Target, a bacterial MmcQ-like protein: MLQQEIEDYLDLFPEAESGYPFGPEARVYKVLGKMFALLAIHRGELSMTVKGTPADNELLVSQFKGIIPGYHMNKQHWVTVSLESDVNDGMIRDLAAQSYKLVVSTLPKAQQKRLQLLGA

Starting design, a 78-residue minibinder: SQERLEELDDRLSDLVVRQQKKEGISDDKLDDFYAEVLEAAEKGVEAARKVSAKYFPNASDEVLEEQARLIREMREEQ

Modelled complex:
Amino acid sequence: MLQQEIEDYLDLFPEAESGYPFGPEARVYKVLGKMFALLAIHRGELSMTVKGTPADNELLVSQFKGIIPGYHMNKQHWVTVSLESDVNDGMIRDLAAQSYKLVVSTLPKAQQKRLQLLGA
Amino acid sequence: SQERLEELDDRLSDLVVRQQKKEGISDDKLDDFYAEVLEAAEKGVEAARKVSAKYFPNASDEVLEEQARLIREMREEQ
């Protein structure tokens, strides 16, 4: 998956904002102050770090060469996904969407409802 | 090197998870910690140490110093 393609996709999530809080090597995507995705070069490949459940993440790491426990994050809840390896584009998009949903579920209920109205 | 960075990241993760369990810090707060501490580290290791103390108020000075040292080494390796 190309860098512009994943950036365009991440920009479409309701209230998604991005910046470079760690410097130019990592682009961080947040929803209402909570990180849901990080784009950076890892092991020489464009990679996306996203949140998942520990059970799902354990399976993903075991099944895909291009998925490892989250770099710079809680390794039980985050994975780092190479966009240049064995993970197809549809799955990359699904993992980003699942991360956004999980992060939104941690927000106050009023904010969750607002985001549902914007993205439902 | 990439291998050194991954080693340092694993060591930081182990230290952070051990402290999380000791203090009963939720996974949501741990996510906030990682986002905030990495941003603070751009300002310097002392800023990162203050974030660690904020999220782990019961951490010993030794734990806070080791977290800060690992973050500094990771920045130097990049």
């Amino acid at each position: 998956m190309l860098q512009q393609e994943i950036e365009d996709y991440l920009d479409l999530f309701p209230e998604a904002e991005s910046g470079y809080p760690f410097g130019p090597e990592a682009r961080v995507y947040k929803v209402l102050g909570k990180m849901f995705a990080l784009l950076a070069i890892h092991r020489g490949e464009l990679s996306m770090t996203v949140k998942g459940t520990p059970a799902d993440n354990e399976l993903l790491v075991s099944q895909f060469k291009g998925i490892i426990p989250g770099y710079h994050m809680n390794k039980q809840h985050w994975v780092t996904v190479s966009l240049e390896s064995d993970v197809n584009d549809g799955m990359i998009r699904d993992l980003a969407a699942q991360s956004y949903k999980l992060v939104v579920s941690t927000l106050p209920k009023a904010q969750q409802k607002r985001l549902q109205l914007l993205g439902a | 090197s990439q291998e050194r960075l991954e080693e340092l990241d694993d060591r930081l993760s182990d230290l952070v998870v051990r402290q999380q369990k000791k203090e009963g810090i939720s996974d949501d707060k741990l996510d906030d910690f990682y986002a905030e501490v990495l941003e603070a580290a751009e300002k310097g290791v002392e800023a990162a140490r203050k974030v660690s103390a904020k999220y782990f108020p019961n951490a010993s000075d030794e734990v806070l110093e080791e977290q800060a040292r690992l973050i500094r080494e990771m920045r130097e390796e990049q």

The site combined exposed hydrophobic and aromatic side chains, including target Phe22, Met35 and Trp78, with the basic Lys34, Arg43 and Lys51 and a loop spanning Gly70 to His77. Binder helix 1 lay against that loop and target His42 and Arg43, while helix 2 ran from target His77 across to Phe22. All structures and binding effects were predicted by a model, so experiments could tell a different story.

## Candidate 1: position 35

The edit p.Ala35Leu strengthened predicted binding and became the running best. In binder helix 2, alanine had only grazed target Phe22, whereas leucine rested against both Phe22 and Met35. The longer side chain probably covered a hydrophobic patch that a methyl group could hardly reach.

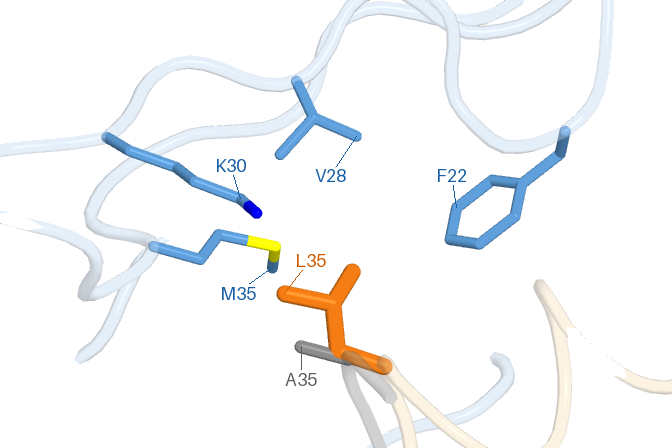
Close-up of p.Ala35Leu, with the old side chain gray, the new one orange, and target Phe22, Val28, Lys30 and Met35 blue. The close-ups each come from a single predicted structure, whose polar contacts are dashed; only those that persist from model to model count as bonds in the text.

## Candidate 2: positions 31 and 42

With p.Asp31Val + p.Glu42Phe, the design was expected to be a weaker binder and was dropped. Binder Val31 still touched target Trp78, but lacked the aspartate's hydrogen bond to it and its salt bridge to target Lys51. Farther along helix 2, Phe42 met target Phe22 as glutamate had. Binder Asp27, Leu30 and Tyr34 also lost contact with target Asn74. The missing polar bonds were a plausible cause, though this pair did not separate the edits.

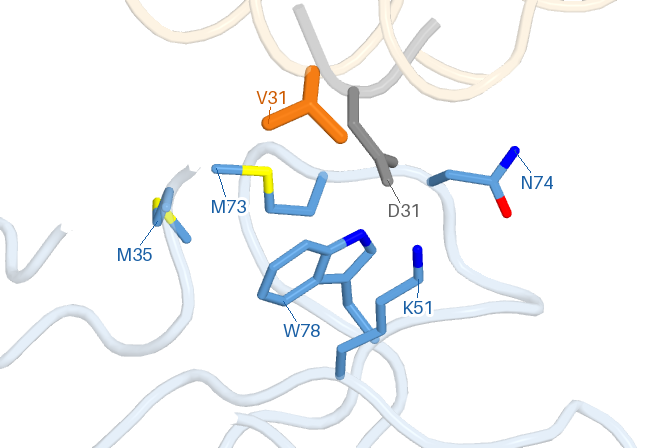
The p.Asp31Val edit beside target Met35, Lys51, Met73, Asn74 and Trp78.

## Candidate 3: position 9

Predicted binding was much weaker after p.Asp9Phe. In binder helix 1, Asp9 had formed a salt bridge with target Lys75 and hydrogen bonds to the backbone and side chain of target His72. Phenylalanine stayed against target Tyr71 and His72 but could make none of those bonds, suggesting that this loop needed a polar partner. Contacts along binder helix 2 shifted too.

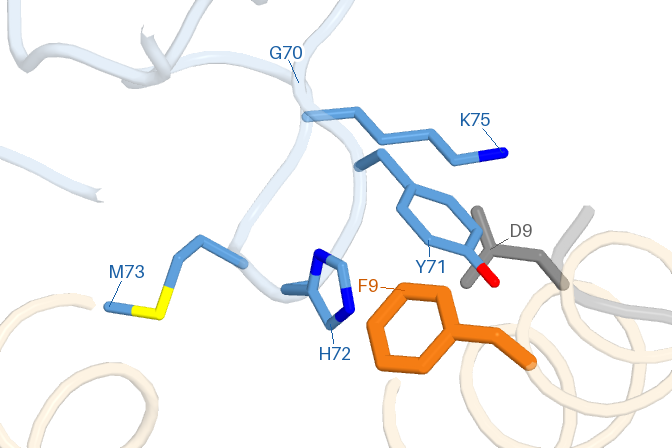
The p.Asp9Phe edit with target Tyr71, His72 and Lys75.

## Candidate 4: position 63

The p.Val63Phe variant was expected to be a stronger binder and was carried forward. Neither side chain, in binder helix 4, made lasting contact with the target, so the contacts did not explain the gain. An effect on the binder's own fold was one possibility.

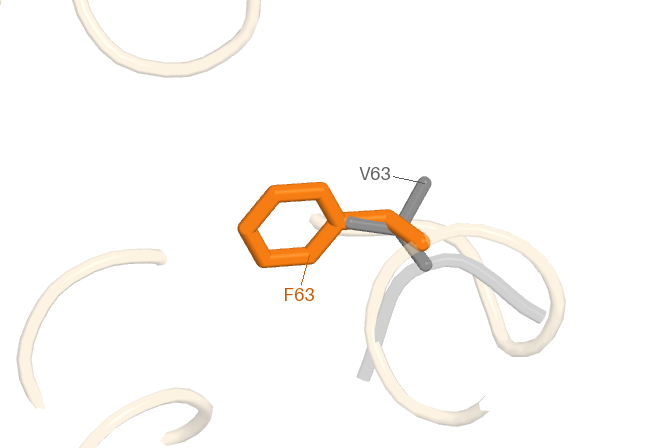
The p.Val63Phe edit, with no target residue near enough to draw.

## Candidate 5: position 31

On its own, p.Asp31Val weakened predicted binding and was not kept. Valine lay against target Met35 and Trp78 but gave up the salt bridge to Lys51 and the hydrogen bond to Trp78. Binder Asp27 also stopped resting against target His77, and binder Asp32 lost its pairing with target Lys34. The added hydrophobic contact apparently did not repay these losses.

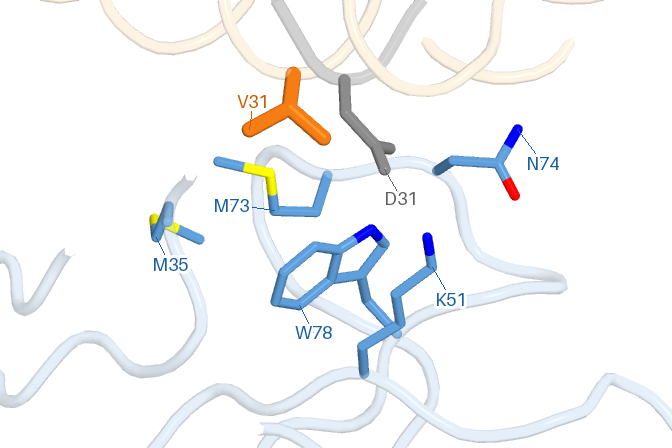
The p.Asp31Val edit among target Met35, Lys51 and Trp78.

## Candidate 6: positions 9 and 35

Combining p.Asp9Pro + p.Leu35Phe made predicted binding much weaker. The binder could not be placed reliably, leaving its new contacts unknown. Proline removed the carboxylate that had engaged target His72 and Lys75 and may have distorted helix 1. Whether phenylalanine could replace leucine against target Met35 remained open.

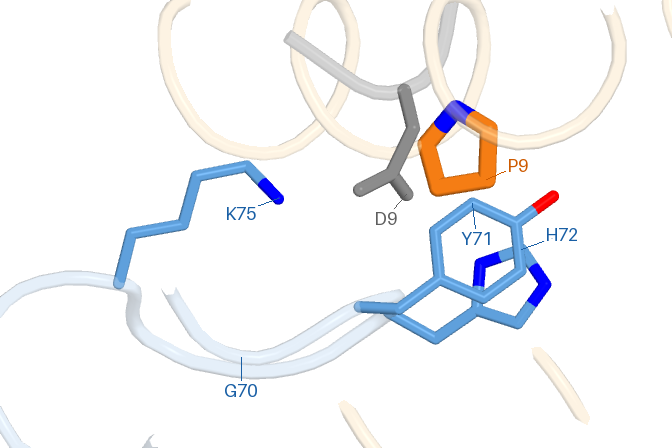
The p.Asp9Pro edit, overlaid on the earlier design's pose, near target Tyr71, His72 and Lys75.

## Candidate 7: positions 2, 31, 32 and 39

The design carrying p.Gln2His + p.Asp31Trp + p.Asp32Trp + p.Glu39Met was expected to be a far weaker binder, and no trustworthy complex emerged. The replaced residues had contacted target Arg43, Lys51, Trp78, Lys34 and Phe22. Putting bulky indoles where aspartates had paired with lysines was a likely problem, but no single edit could be blamed.

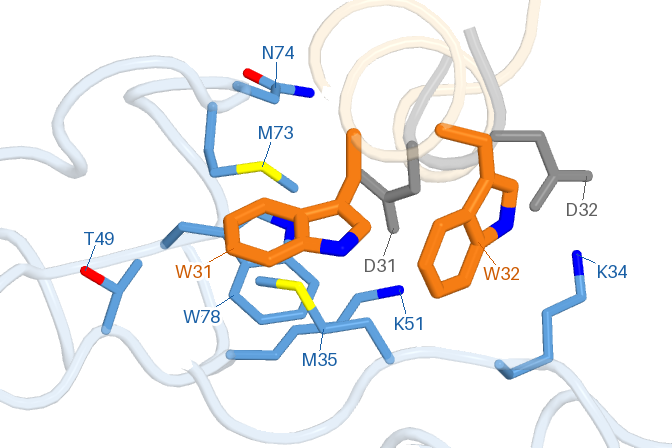
The p.Asp31Trp + p.Asp32Trp edits, overlaid on the earlier design's pose, near target Lys34, Met35, Lys51 and Trp78.

## Candidate 8: position 31

With p.Asp31Asn, predicted binding was far weaker. Asparagine, similar in size to aspartate but neutral, kept both the hydrogen bond and the close contact with target Trp78. Only the salt bridge to target Lys51 disappeared, which pointed to charge as the important property here. The contacts did not explain why asparagine fared worse than valine.

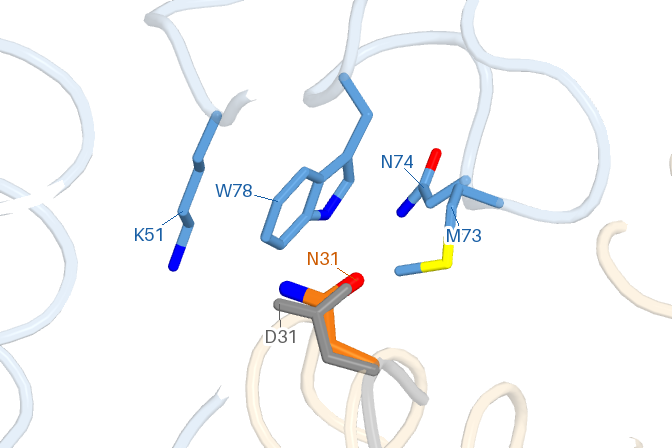
The p.Asp31Asn edit facing target Lys51, Met73, Asn74 and Trp78.

## Candidate 9: positions 27 and 38

Together, p.Asp27Val + p.Leu38Phe gave stronger predicted binding and a new running best. In binder helix 2, Val27 stayed against target His77 without the former hydrogen bond, and Phe38 took over leucine's contacts with target Phe22 and His72. Binder Asp28 gained a backbone hydrogen bond to target Lys34, and binder Asp31 reached target Met73. The helix may have settled more snugly, through either edit or both.

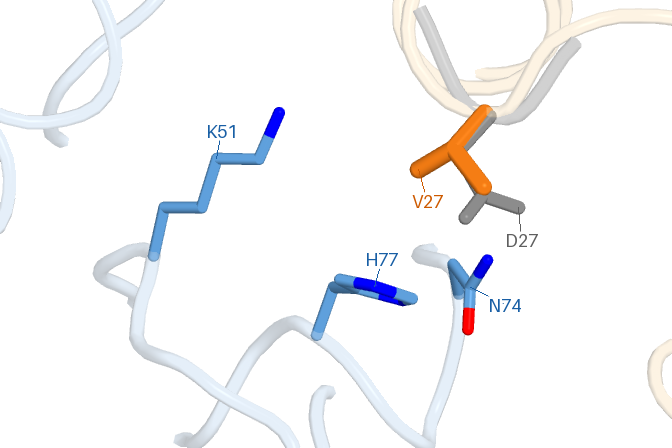
The p.Asp27Val edit with target Lys51, Asn74 and His77.

## Candidate 10: position 44

Predicted binding was essentially unchanged by p.Gly44Ser, and the running best kept glycine. Neither residue at this binder loop position engaged the target consistently, which fitted the neutral result.

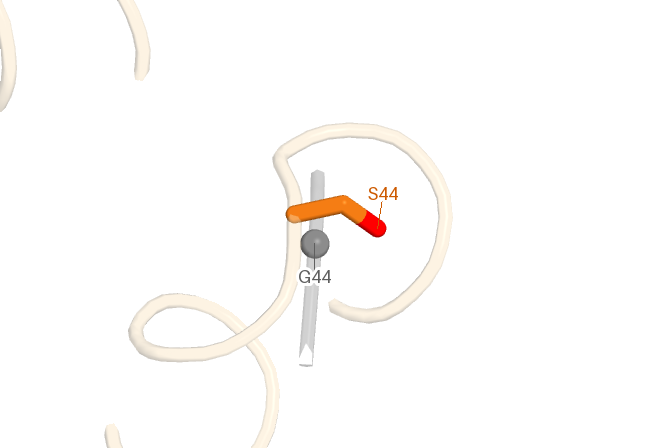
The p.Gly44Ser edit, with no target residue within drawing range.

## Candidate 11: positions 6 and 9

The pair p.Glu6Ile + p.Asp9Thr was expected to make a much weaker binder, and its position on the target was unresolved. Binder Glu6 had hydrogen-bonded to target His42 and paired with Arg43, while binder Asp9 had held target His72 and Lys75. Removing both charges probably deprived helix 1 of much of its attraction to this basic surface.

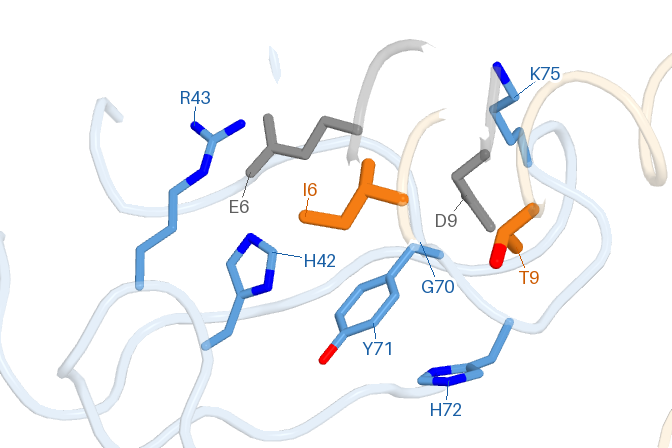
The p.Glu6Ile + p.Asp9Thr edits with target His42, Arg43, His72 and Lys75.

## Candidate 12: positions 29, 30, 38 and 74

Predicted binding grew stronger with p.Lys29Glu + p.Leu30Phe + p.Phe38Leu + p.Met74Glu, and all four entered the running best. In binder helix 4, Met74 had only brushed target Tyr71 and His72, whereas glutamate lay against His72 and hydrogen-bonded to it. Binder Phe30 kept the contact with target Asn74, the restored Leu38 still met target Phe22 and His72, and binder position 29 remained off the interface.

Binder Asp9 lost its hydrogen bond to the target His72 side chain, while binder Asp31 and Leu35 left target Met73 and Phe22, respectively. The new bond to His72 and the binder's more negative charge may have outweighed these losses, but no edit was tested alone.

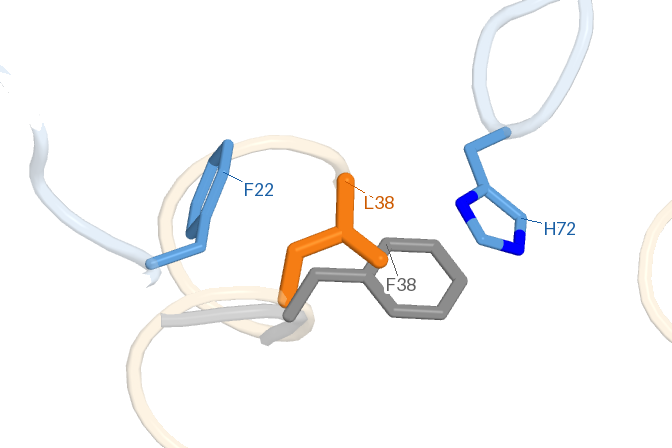
The p.Phe38Leu edit beside target Phe22 and His72.

## Candidate 13: positions 28, 31, 32 and 34

After p.Asp28Ala + p.Asp31His + p.Asp32Pro + p.Tyr34Glu, predicted binding was much weaker, with no dependable placement of the binder. The edits removed the acidic partners of target Lys51 and Lys34, along with the ring that had covered target His72, Met73 and Asn74. Proline may also have disrupted binder helix 2.

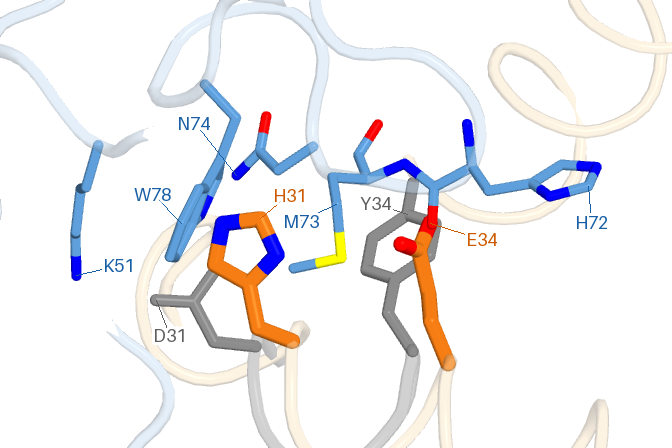
The p.Asp31His + p.Tyr34Glu edits, overlaid on the earlier design's pose, near target Lys51, His72, Met73, Asn74 and Trp78.

## Candidate 14: position 9

The p.Asp9Trp variant was expected to be a far weaker binder. Like phenylalanine, tryptophan touched target Tyr71 and His72 but lost the bonds to the His72 backbone and Lys75. Elsewhere, binder Ser13, Asp28 and Glu39 lost contacts while Glu6 and Asp31 gained some. Again, aromatic bulk seemed a poor substitute for a small carboxylate.

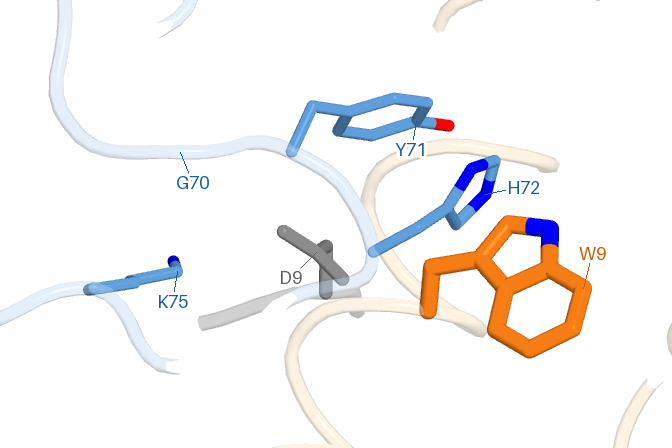
The p.Asp9Trp edit with target Gly70, Tyr71, His72 and Lys75.

## Candidate 15: positions 9, 28, 34 and 42

The set p.Asp9Leu + p.Asp28His + p.Tyr34Gln + p.Glu42Pro left predicted binding much weaker and the complex too uncertain to read. Given the single edits at binder Asp9, its loss might have sufficed. Taking binder Tyr34 off the target loop, or placing proline where helix 2 had met target Phe22, could have added to the cost.

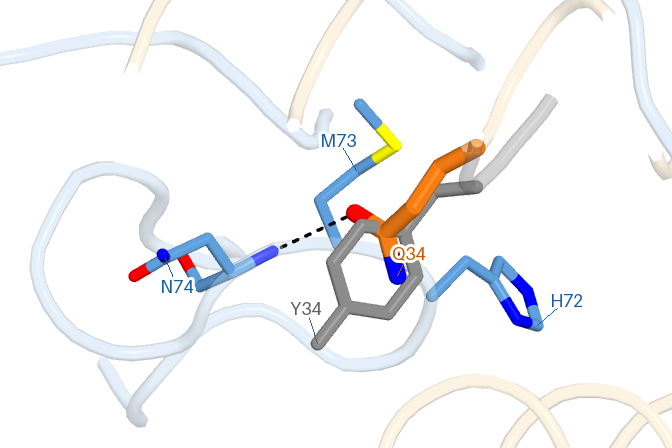
The p.Tyr34Gln edit with target His72, Met73 and Asn74.

## Candidate 16: positions 27, 29, 34 and 74

With p.Val27Asp + p.Glu29Ala + p.Tyr34Met + p.Glu74Met, the design was expected to be a much weaker binder. Binder Met34 reached only target Met73, where tyrosine had also covered His72 and Asn74, and binder Met74 lacked glutamate's hydrogen bond to target His72. Binder Ala29 stayed off the interface. Binder Asp27 and Asp9 regained hydrogen bonds to target His77 and His72, respectively, but binder Asp28 lost its bond to target Lys34. Thinner coverage of the target loop was a plausible cause, though the edits were not separated.

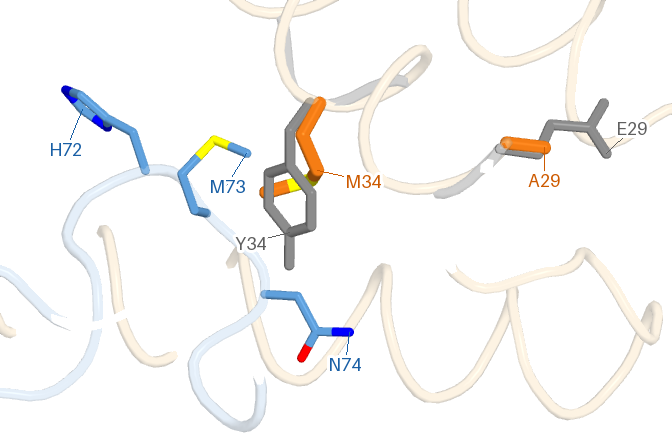
The p.Glu29Ala + p.Tyr34Met edits with target His72, Met73 and Asn74.

## The overall best and what the predictions favored

Candidate 12 was the overall best and was expected to be a far stronger binder than the start. It carried p.Asp27Val + p.Lys29Glu + p.Leu30Phe + p.Ala35Leu + p.Val63Phe + p.Met74Glu, and its interface was modelled with confidence.

Final design: SQERLEELDDRLSDLVVRQQKKEGISVDEFDDFYLEVLEAAEKGVEAARKVSAKYFPNASDEFLEEQARLIREEREEQ

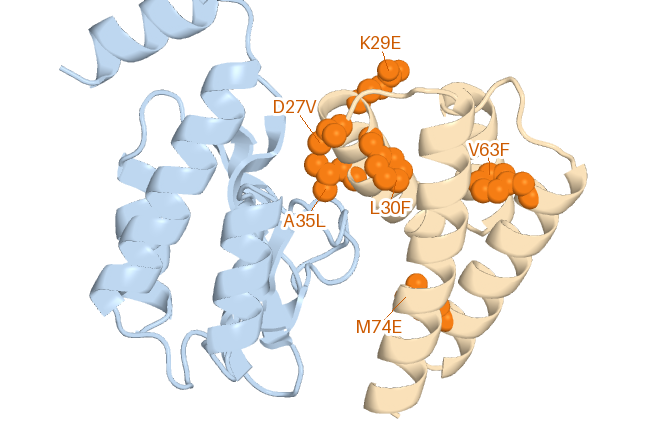
The whole final complex, with the target pale blue, the binder pale orange and side chains changed from the start as orange spheres.

The predictions most clearly favored keeping binder Asp9, facing target His72 and Lys75, and binder Asp31, facing target Lys51 and Trp78. They also favored leucine over alanine at binder position 35, beside target Met35, and phenylalanine at binder position 63, away from the interface.

Combined edits gave less direct support to acidic binder residues at positions 6, 32 and 74, opposite target Arg43, Lys34 and His72, and to binder Tyr34 across the target loop. Hydrophobic side chains were accommodated at binder positions 27, 30 and 38. The predictions argued against neutral or bulky replacements for Asp9 and Asp31, even asparagine at 31, and more tentatively against proline in the contacting helices.